The starting design is a nanobody modelled against a HIT domain-containing protein from a Xanthomonadales bacterium, touching it with all three CDR loops and part of the framework. Every structure and binding effect described here is predicted by computer, not measured.

Target: MSITLDPRLADECLVLQASAHGWILLRDEARFPWCLWVPRSDAVEFHRLEGSLQRLTLSVVARLGQLIAAEPDVEKVNVAALGNIVRQQHWHVVGRHENDPQWPGPPFGLPRQPCSPALLTARSERLRQGLISSADPLTPQP

Starting design: QVQLVESGGGLVQAGGSLRLSCAASGSISSFYNVGWYRQAPGKQRELVAAIMGSGRIIYADSVKGRFTLSRDNAKNTVYLQMNSLKPEDTAVYYCNVIKEGDYWGQGTQVTVSS

The two are predicted to dock like this:
Amino acid sequence: MSITLDPRLADECLVLQASAHGWILLRDEARFPWCLWVPRSDAVEFHRLEGSLQRLTLSVVARLGQLIAAEPDVEKVNVAALGNIVRQQHWHVVGRHENDPQWPGPPFGLPRQPCSPALLTARSERLRQGLISSADPLTPQP
Amino acid sequence: QVQLVESGGGLVQAGGSLRLSCAASGSISSFYNVGWYRQAPGKQRELVAAIMGSGRIIYADSVKGRFTLSRDNAKNTVYLQMNSLKPEDTAVYYCNVIKEGDYWGQGTQVTVSS
Repeated sequence: MSITLDPRLADECLVLQASAHGWILLRDEARFPWCLWVPRSDAVEFHRLEGSLQRLTLSVVARLGQLIAAEPDVEKVNVAALGNIVRQQHWHVVGRHENDPQWPGPPFGLPRQPCSPALLTARSERLRQGLISSADPLTPQP
Repeated sequence: QVQLVESGGGLVQAGGSLRLSCAASGSISSFYNVGWYRQAPGKQRELVAAIMGSGRIIYADSVKGRFTLSRDNAKNTVYLQMNSLKPEDTAVYYCNVIKEGDYWGQGTQVTVSS
């Protein structure tokens, strides 16, 4: 049985990229530019991932950090993997700034605020172009 | 594997309309994203419109108010209604769906003349 993306992740996000290794998502969230990496694995925990997928996950998360850091108004990038609600393993890469609604706390715990269509489109186009234009041999494509 | 076939492109005068269709092989009821992209000569491929898994539809600013994206799940088909066409809409239009992989059609040419 092939591994699929959990609907609770898919329904709140625009999928930017899908591959044999996983999915890159953009959360439909106005408060922060917010990407997810979802490795294509039934392993709930990072320490249970097959070693090559662990290494790929770190490379993807680092690459998403670079792209999120380049988004407008981002001063700091947060990286986290929790999974207390949606157990399918997923990694958050979230752009933060000192005036965002939850600074200095983590970006969790408040209701999602969907983007305007213009904001979601602008974020998705910038992020997709960044994913396409990456030729860095030390940051593998997912 | 998902196969996608675009149709409905062609030559049209500025101000005119076209309706693009994208027929998918197999069931498309569980696609995460469904949409249209375009690529003009010498330019990068850009988003035109997409339906998210939630059902929310997004449009590029350049086409908002003129283009309408829809789908018919019973027919496994995605549509792009393009009204008030401008010469800058000239491009190859590609259907895109995302599920376990990222699938693209071969494209259909839209040419808008003044």

Numbering runs sequentially along each chain, and residues belong to the binder unless marked as the target's. CDR1 and CDR3 meet at target Val15, CDR2 reaches target Asp28 and Leu120, and the framework rests on the helix carrying target Glu125, Arg128 and Gln129.

## R56Y and I98L

Arg56 forms a salt bridge with target Asp28 and a hydrogen bond to the backbone of target Cys115, while Ile98 lies against target Val15. What do R56Y and I98L do together?

The variant greatly underperforms the starting design in silico. No reliable pose emerges; losing the salt bridge is a plausible cause, though Leu98 may contribute.

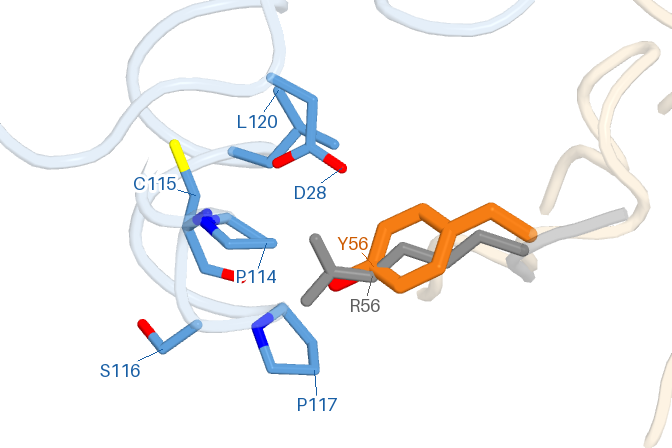
R56Y on the earlier pose, with the old side chain gray, the new one orange and target residues, including Asp28 and Cys115, blue. Each close-up shows one of several predicted models, with close polar atoms joined by dashes; only those that persist from model to model count as bonds in the text.

## N33I and R56M

CDR1's Asn33 touches target Leu14 and Val15, hydrogen-bonding to the latter's backbone. What if N33I accompanies R56M at the salt bridge?

A large predicted loss follows, and the binder's placement is uncertain. Neither nonpolar side chain can reproduce the old polar bonds, so either could be responsible.

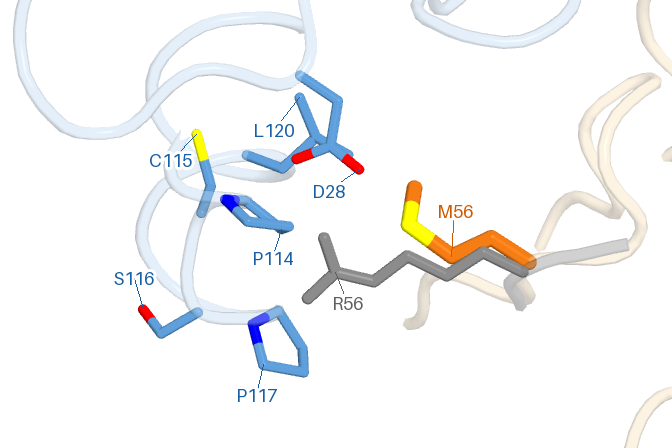
R56M on the earlier pose, near target Asp28 and Cys115.

## I98T, E100Y and D102G

In CDR3, Ile98 contacts target Val15, Glu100's backbone bonds to target Arg40, and Asp102 grazes target Ala18. How do I98T, E100Y and D102G fare?

This variant is predicted to bind far more weakly and has no dependable pose. Reduced hydrophobic contact or a loop loosened by glycine might explain it.

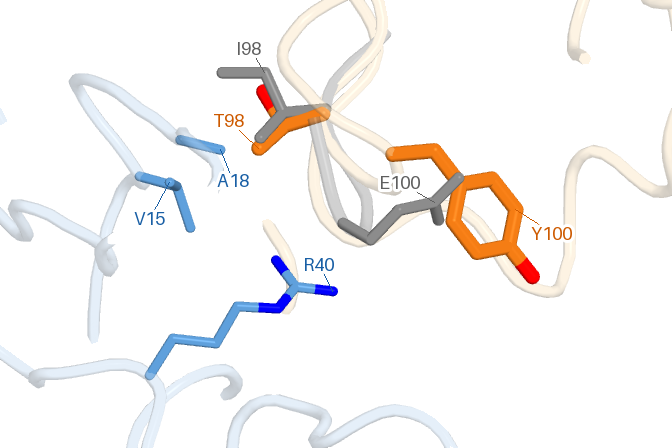
E100Y and I98T on the earlier pose, with target Val15 and Arg40.

## Y59S and D102T

CDR2's Tyr59 bonds through its backbone to target Thr121, and Asp102 hardly reaches target Ala18. What comes of Y59S with D102T?

The pair outperforms the start in silico and becomes the current lead. Ser59 keeps the backbone bond, while Thr102 makes two hydrogen bonds to the backbone of target Ala18. These probably outweigh Met52's lost contact with target Asp28, although neither substitution is tested alone.

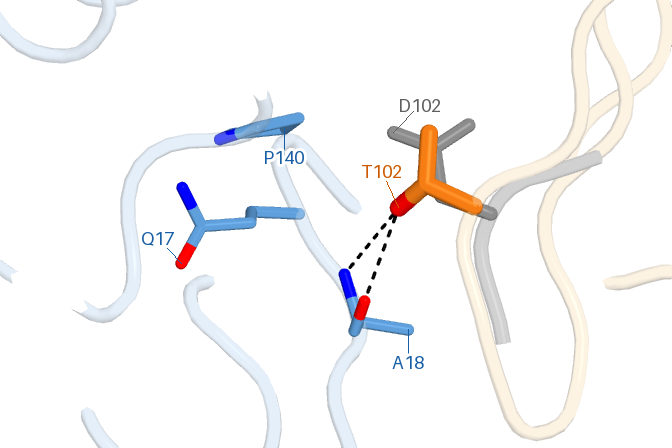
D102T beside target Gln17 and Ala18.

## I58T

Ile58 in CDR2 rests against target Leu120. Does I58T change anything?

It brings a large predicted loss, leaving no trustworthy pose. Smaller, polar threonine probably suits this hydrophobic patch poorly.

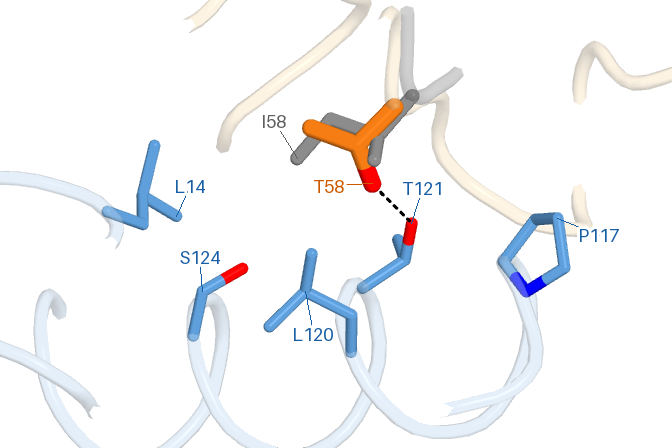
I58T near target Leu14 and Leu120.

## Y32R

CDR1's Tyr32 contacts target Leu5, Ala10, Val15 and Trp23, and bonds to that leucine's backbone. How does Y32R compare?

Predicted binding is much weaker, with no convincing placement. These largely nonpolar neighbours likely disfavor a charged side chain.

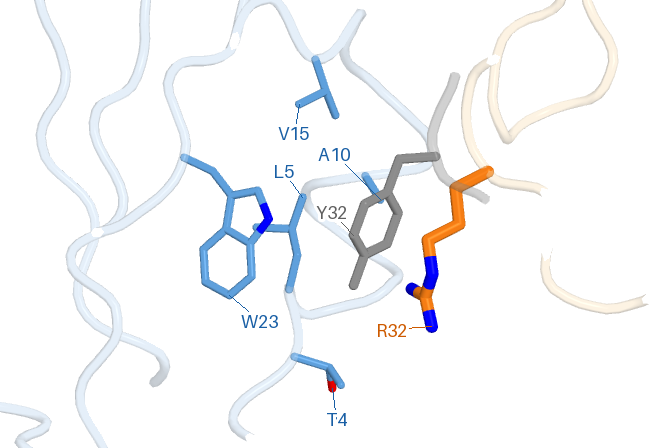
Y32R on the earlier pose, among target Leu5, Val15 and Trp23.

## R56W

Arg56 still links target Asp28 and Cys115. What does R56W do alone?

The variant underperforms badly in silico, and its pose is unresolved. Tryptophan cannot form a salt bridge, which suggests that arginine's polar contacts matter.

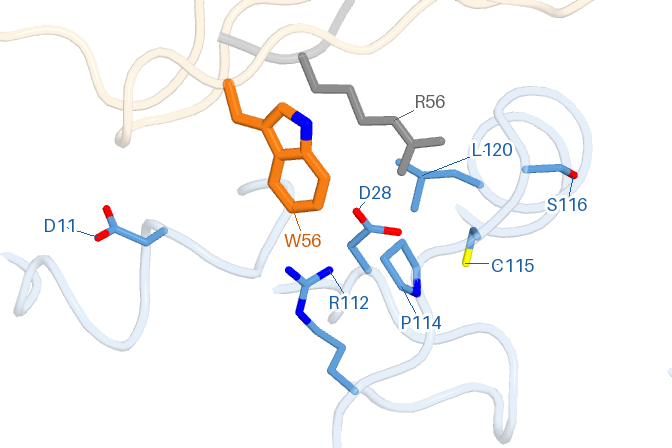
R56W near target Asp28 and Cys115.

## G101L

Gly101 in CDR3 only brushes target Ala18 and Ser19. What follows from G101L?

The variant is predicted to bind more tightly and becomes the current lead. Leu101 settles against target Ser19, probably burying surface that glycine leaves open.

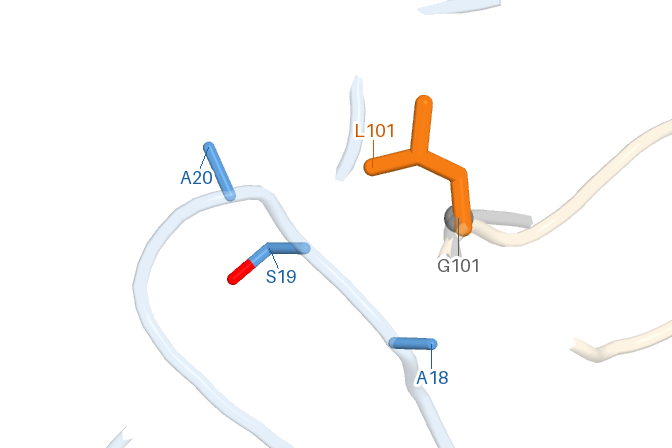
G101L beside target Ala18, Ser19 and Ala20.

## Y32H, S54D and R56K

Tyr32 sits against target Leu5 and its neighbours, CDR2's Ser54 skims target Asp11, and Arg56 pairs with target Asp28. What about Y32H, S54D and R56K?

Together they give a large predicted loss and no credible pose, despite retaining a positive charge at 56. Asp54 might repel target Asp11, but the three effects cannot be separated.

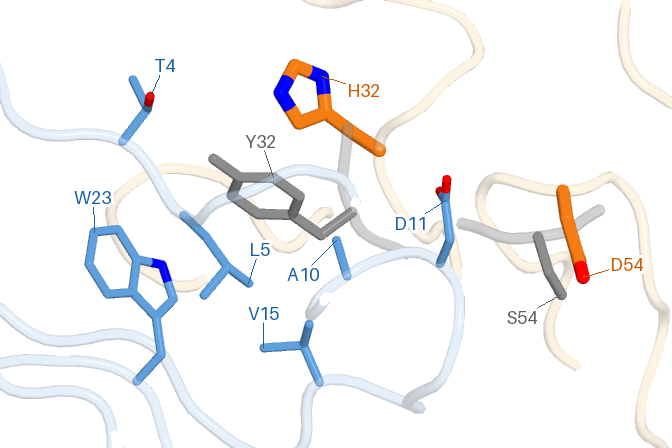
Y32H and S54D on the earlier pose, with target Leu5 and Asp11.

## K99V

CDR3's Lys99 hydrogen-bonds through its backbone to target Trp23. How does K99V perform?

It falls far below the current lead in silico. Val99 loses the bond and scarcely meets target Ala18 or Trp23. Branched valine may reshape the loop, but the contacts alone do not explain so large an effect.

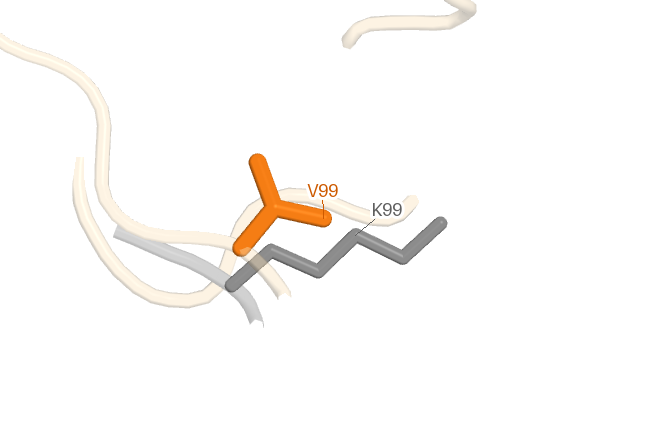
K99V, with no target residue close enough to draw.

## G53H, S54N and I58V

In CDR2, Gly53 grazes target Ala10 and Asp11, Ser54 grazes the same aspartate, and Ile58 contacts target Leu120. Where do G53H, S54N and I58V leave the design?

Predicted binding is about unchanged, so the current lead stays. His53 and Asn54 both hydrogen-bond to target Asp11, and Val58 touches target Leu120 and Thr121. Lost packing, of Asn33 against target Val15 and Met52 against target Leu120, may offset the additions.

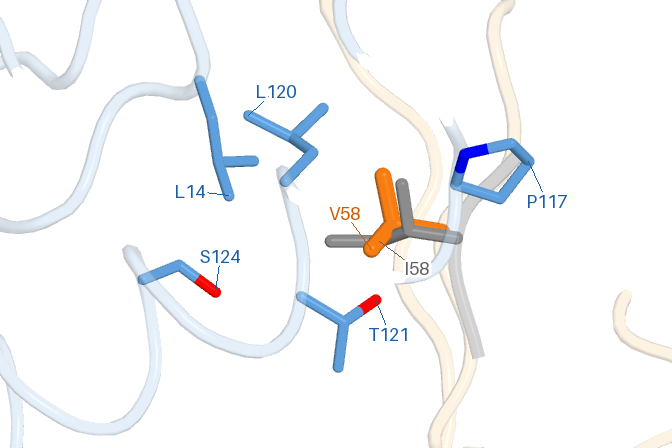
I58V near target Leu120 and Thr121.

## N33F

Asn33 touches target Val15 and bonds to its backbone. What is the effect of N33F?

The variant is predicted to bind more weakly. Phe33 meets target Leu14 instead, and Ile58 leaves target Leu120. The missing hydrogen bond is a likely cost.

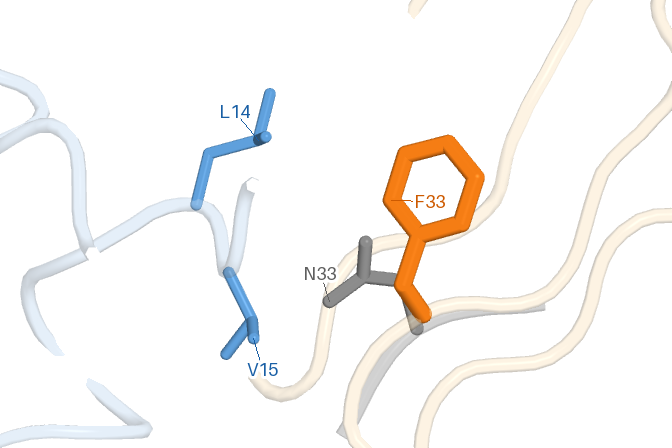
N33F beside target Leu14 and Val15.

## S54R, R56Y and S59T

Ser54 lies near target Asp11, Arg56 pairs with target Asp28, and Ser59's backbone bonds to target Thr121. What happens with S54R, R56Y and S59T?

The predicted loss is large. Arg54 takes over the salt bridge but approaches the like-charged target Arg112, Tyr56 contacts target Pro117 and Leu120, and Thr59 loses the backbone bond. The pose shifts and Tyr32 leaves target Leu5 and Ala10, suggesting that the relocated bridge fits the remaining interface poorly.

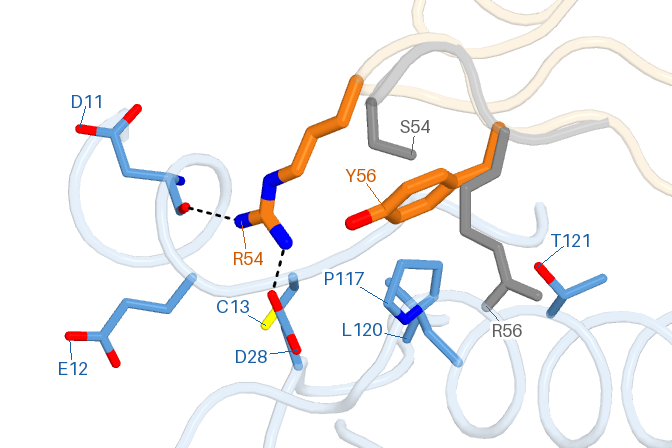
R56Y and S54R near target Asp28 and Leu120, with the old binder laid onto the new pose.

## Y32L, N33Q and G53H

Tyr32 and Asn33 bond to the backbones of target Leu5 and Val15, respectively, while Gly53 skims target Ala10 and Asp11. How do Y32L, N33Q and G53H fare?

This variant outperforms the current lead in silico and replaces it. Leu32 retains contact with target Leu5, and Gln33 keeps the backbone bond while touching target Leu14 and Val15. His53 lies against target Pro7 and Ala10 and bonds to target Asp11. The new contacts may outweigh the bonds lost at 32 and 99, though no substitution can be credited alone.

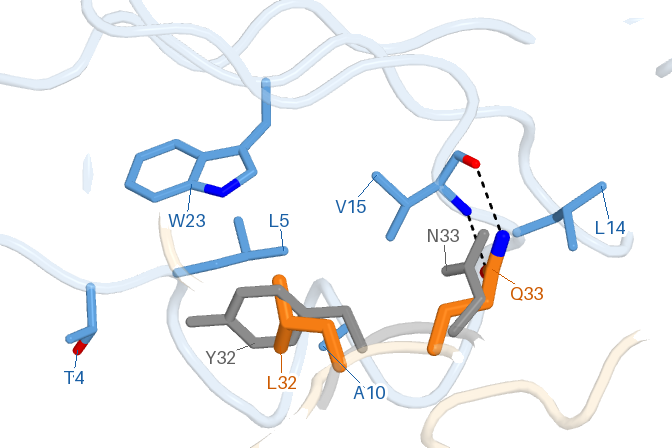
Y32L and N33Q with target Leu5, Leu14 and Val15.

## S54A and I58R

Ser54 now contacts target Asp11, and Ile58 spans target Leu14 and Leu120. What results from S54A with I58R?

Binding is predicted to be far weaker. Arg58 keeps both contacts and adds a hydrogen bond to target Ser124 and a salt bridge with target Glu125. Repulsion from nearby target Arg128 and reduced packing by Met52, His53 and Ala54 may cost more.

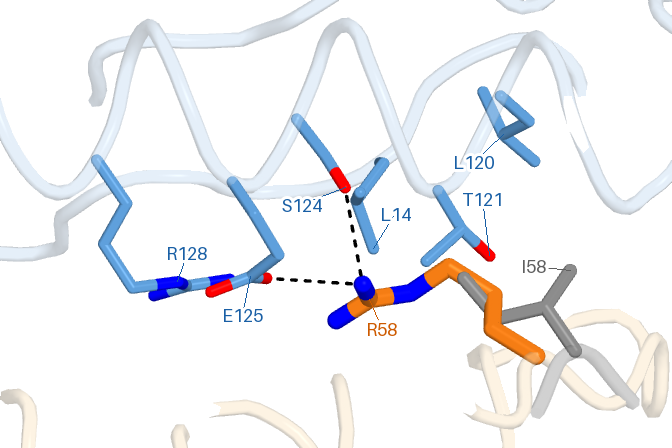
I58R among target Leu120, Glu125 and Arg128.

## What the target wants

The best design carries Y32L, N33Q, G53H, Y59S, G101L and D102T, and far outperforms the start in silico.

Final design: QVQLVESGGGLVQAGGSLRLSCAASGSISSFLQVGWYRQAPGKQRELVAAIMHSGRIISADSVKGRFTLSRDNAKNTVYLQMNSLKPEDTAVYYCNVIKELTYWGQGTQVTVSS

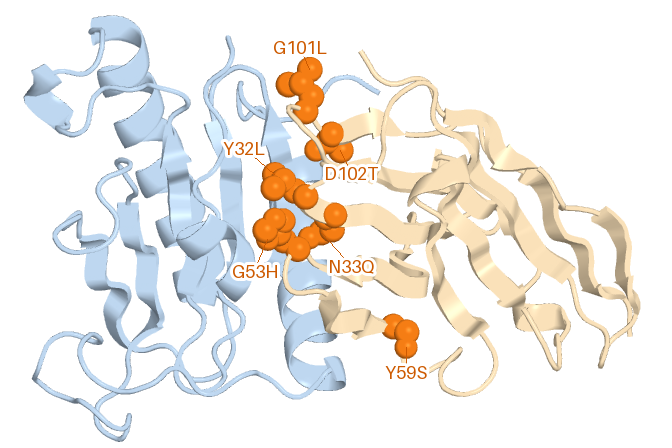
The final complex, with the target pale blue, the binder pale orange and the changed side chains as orange spheres.

The predictions favor arginine at 56, facing target Asp28, and hydrophobic side chains at 32 (leucine or tyrosine) and 58 (isoleucine, perhaps valine). They favor an amide at 33 to reach the backbone of target Val15, and leucine at 101 against target Ser19. His53 and Thr102 add hydrogen bonds, although their support comes only from combined substitutions.

They argue against replacing Arg56, or placing arginine at 32, phenylalanine at 33, polar or charged residues at 58, or valine at 99. A new salt bridge appears to be a poor trade when it sits beside a like charge and existing packing is lost.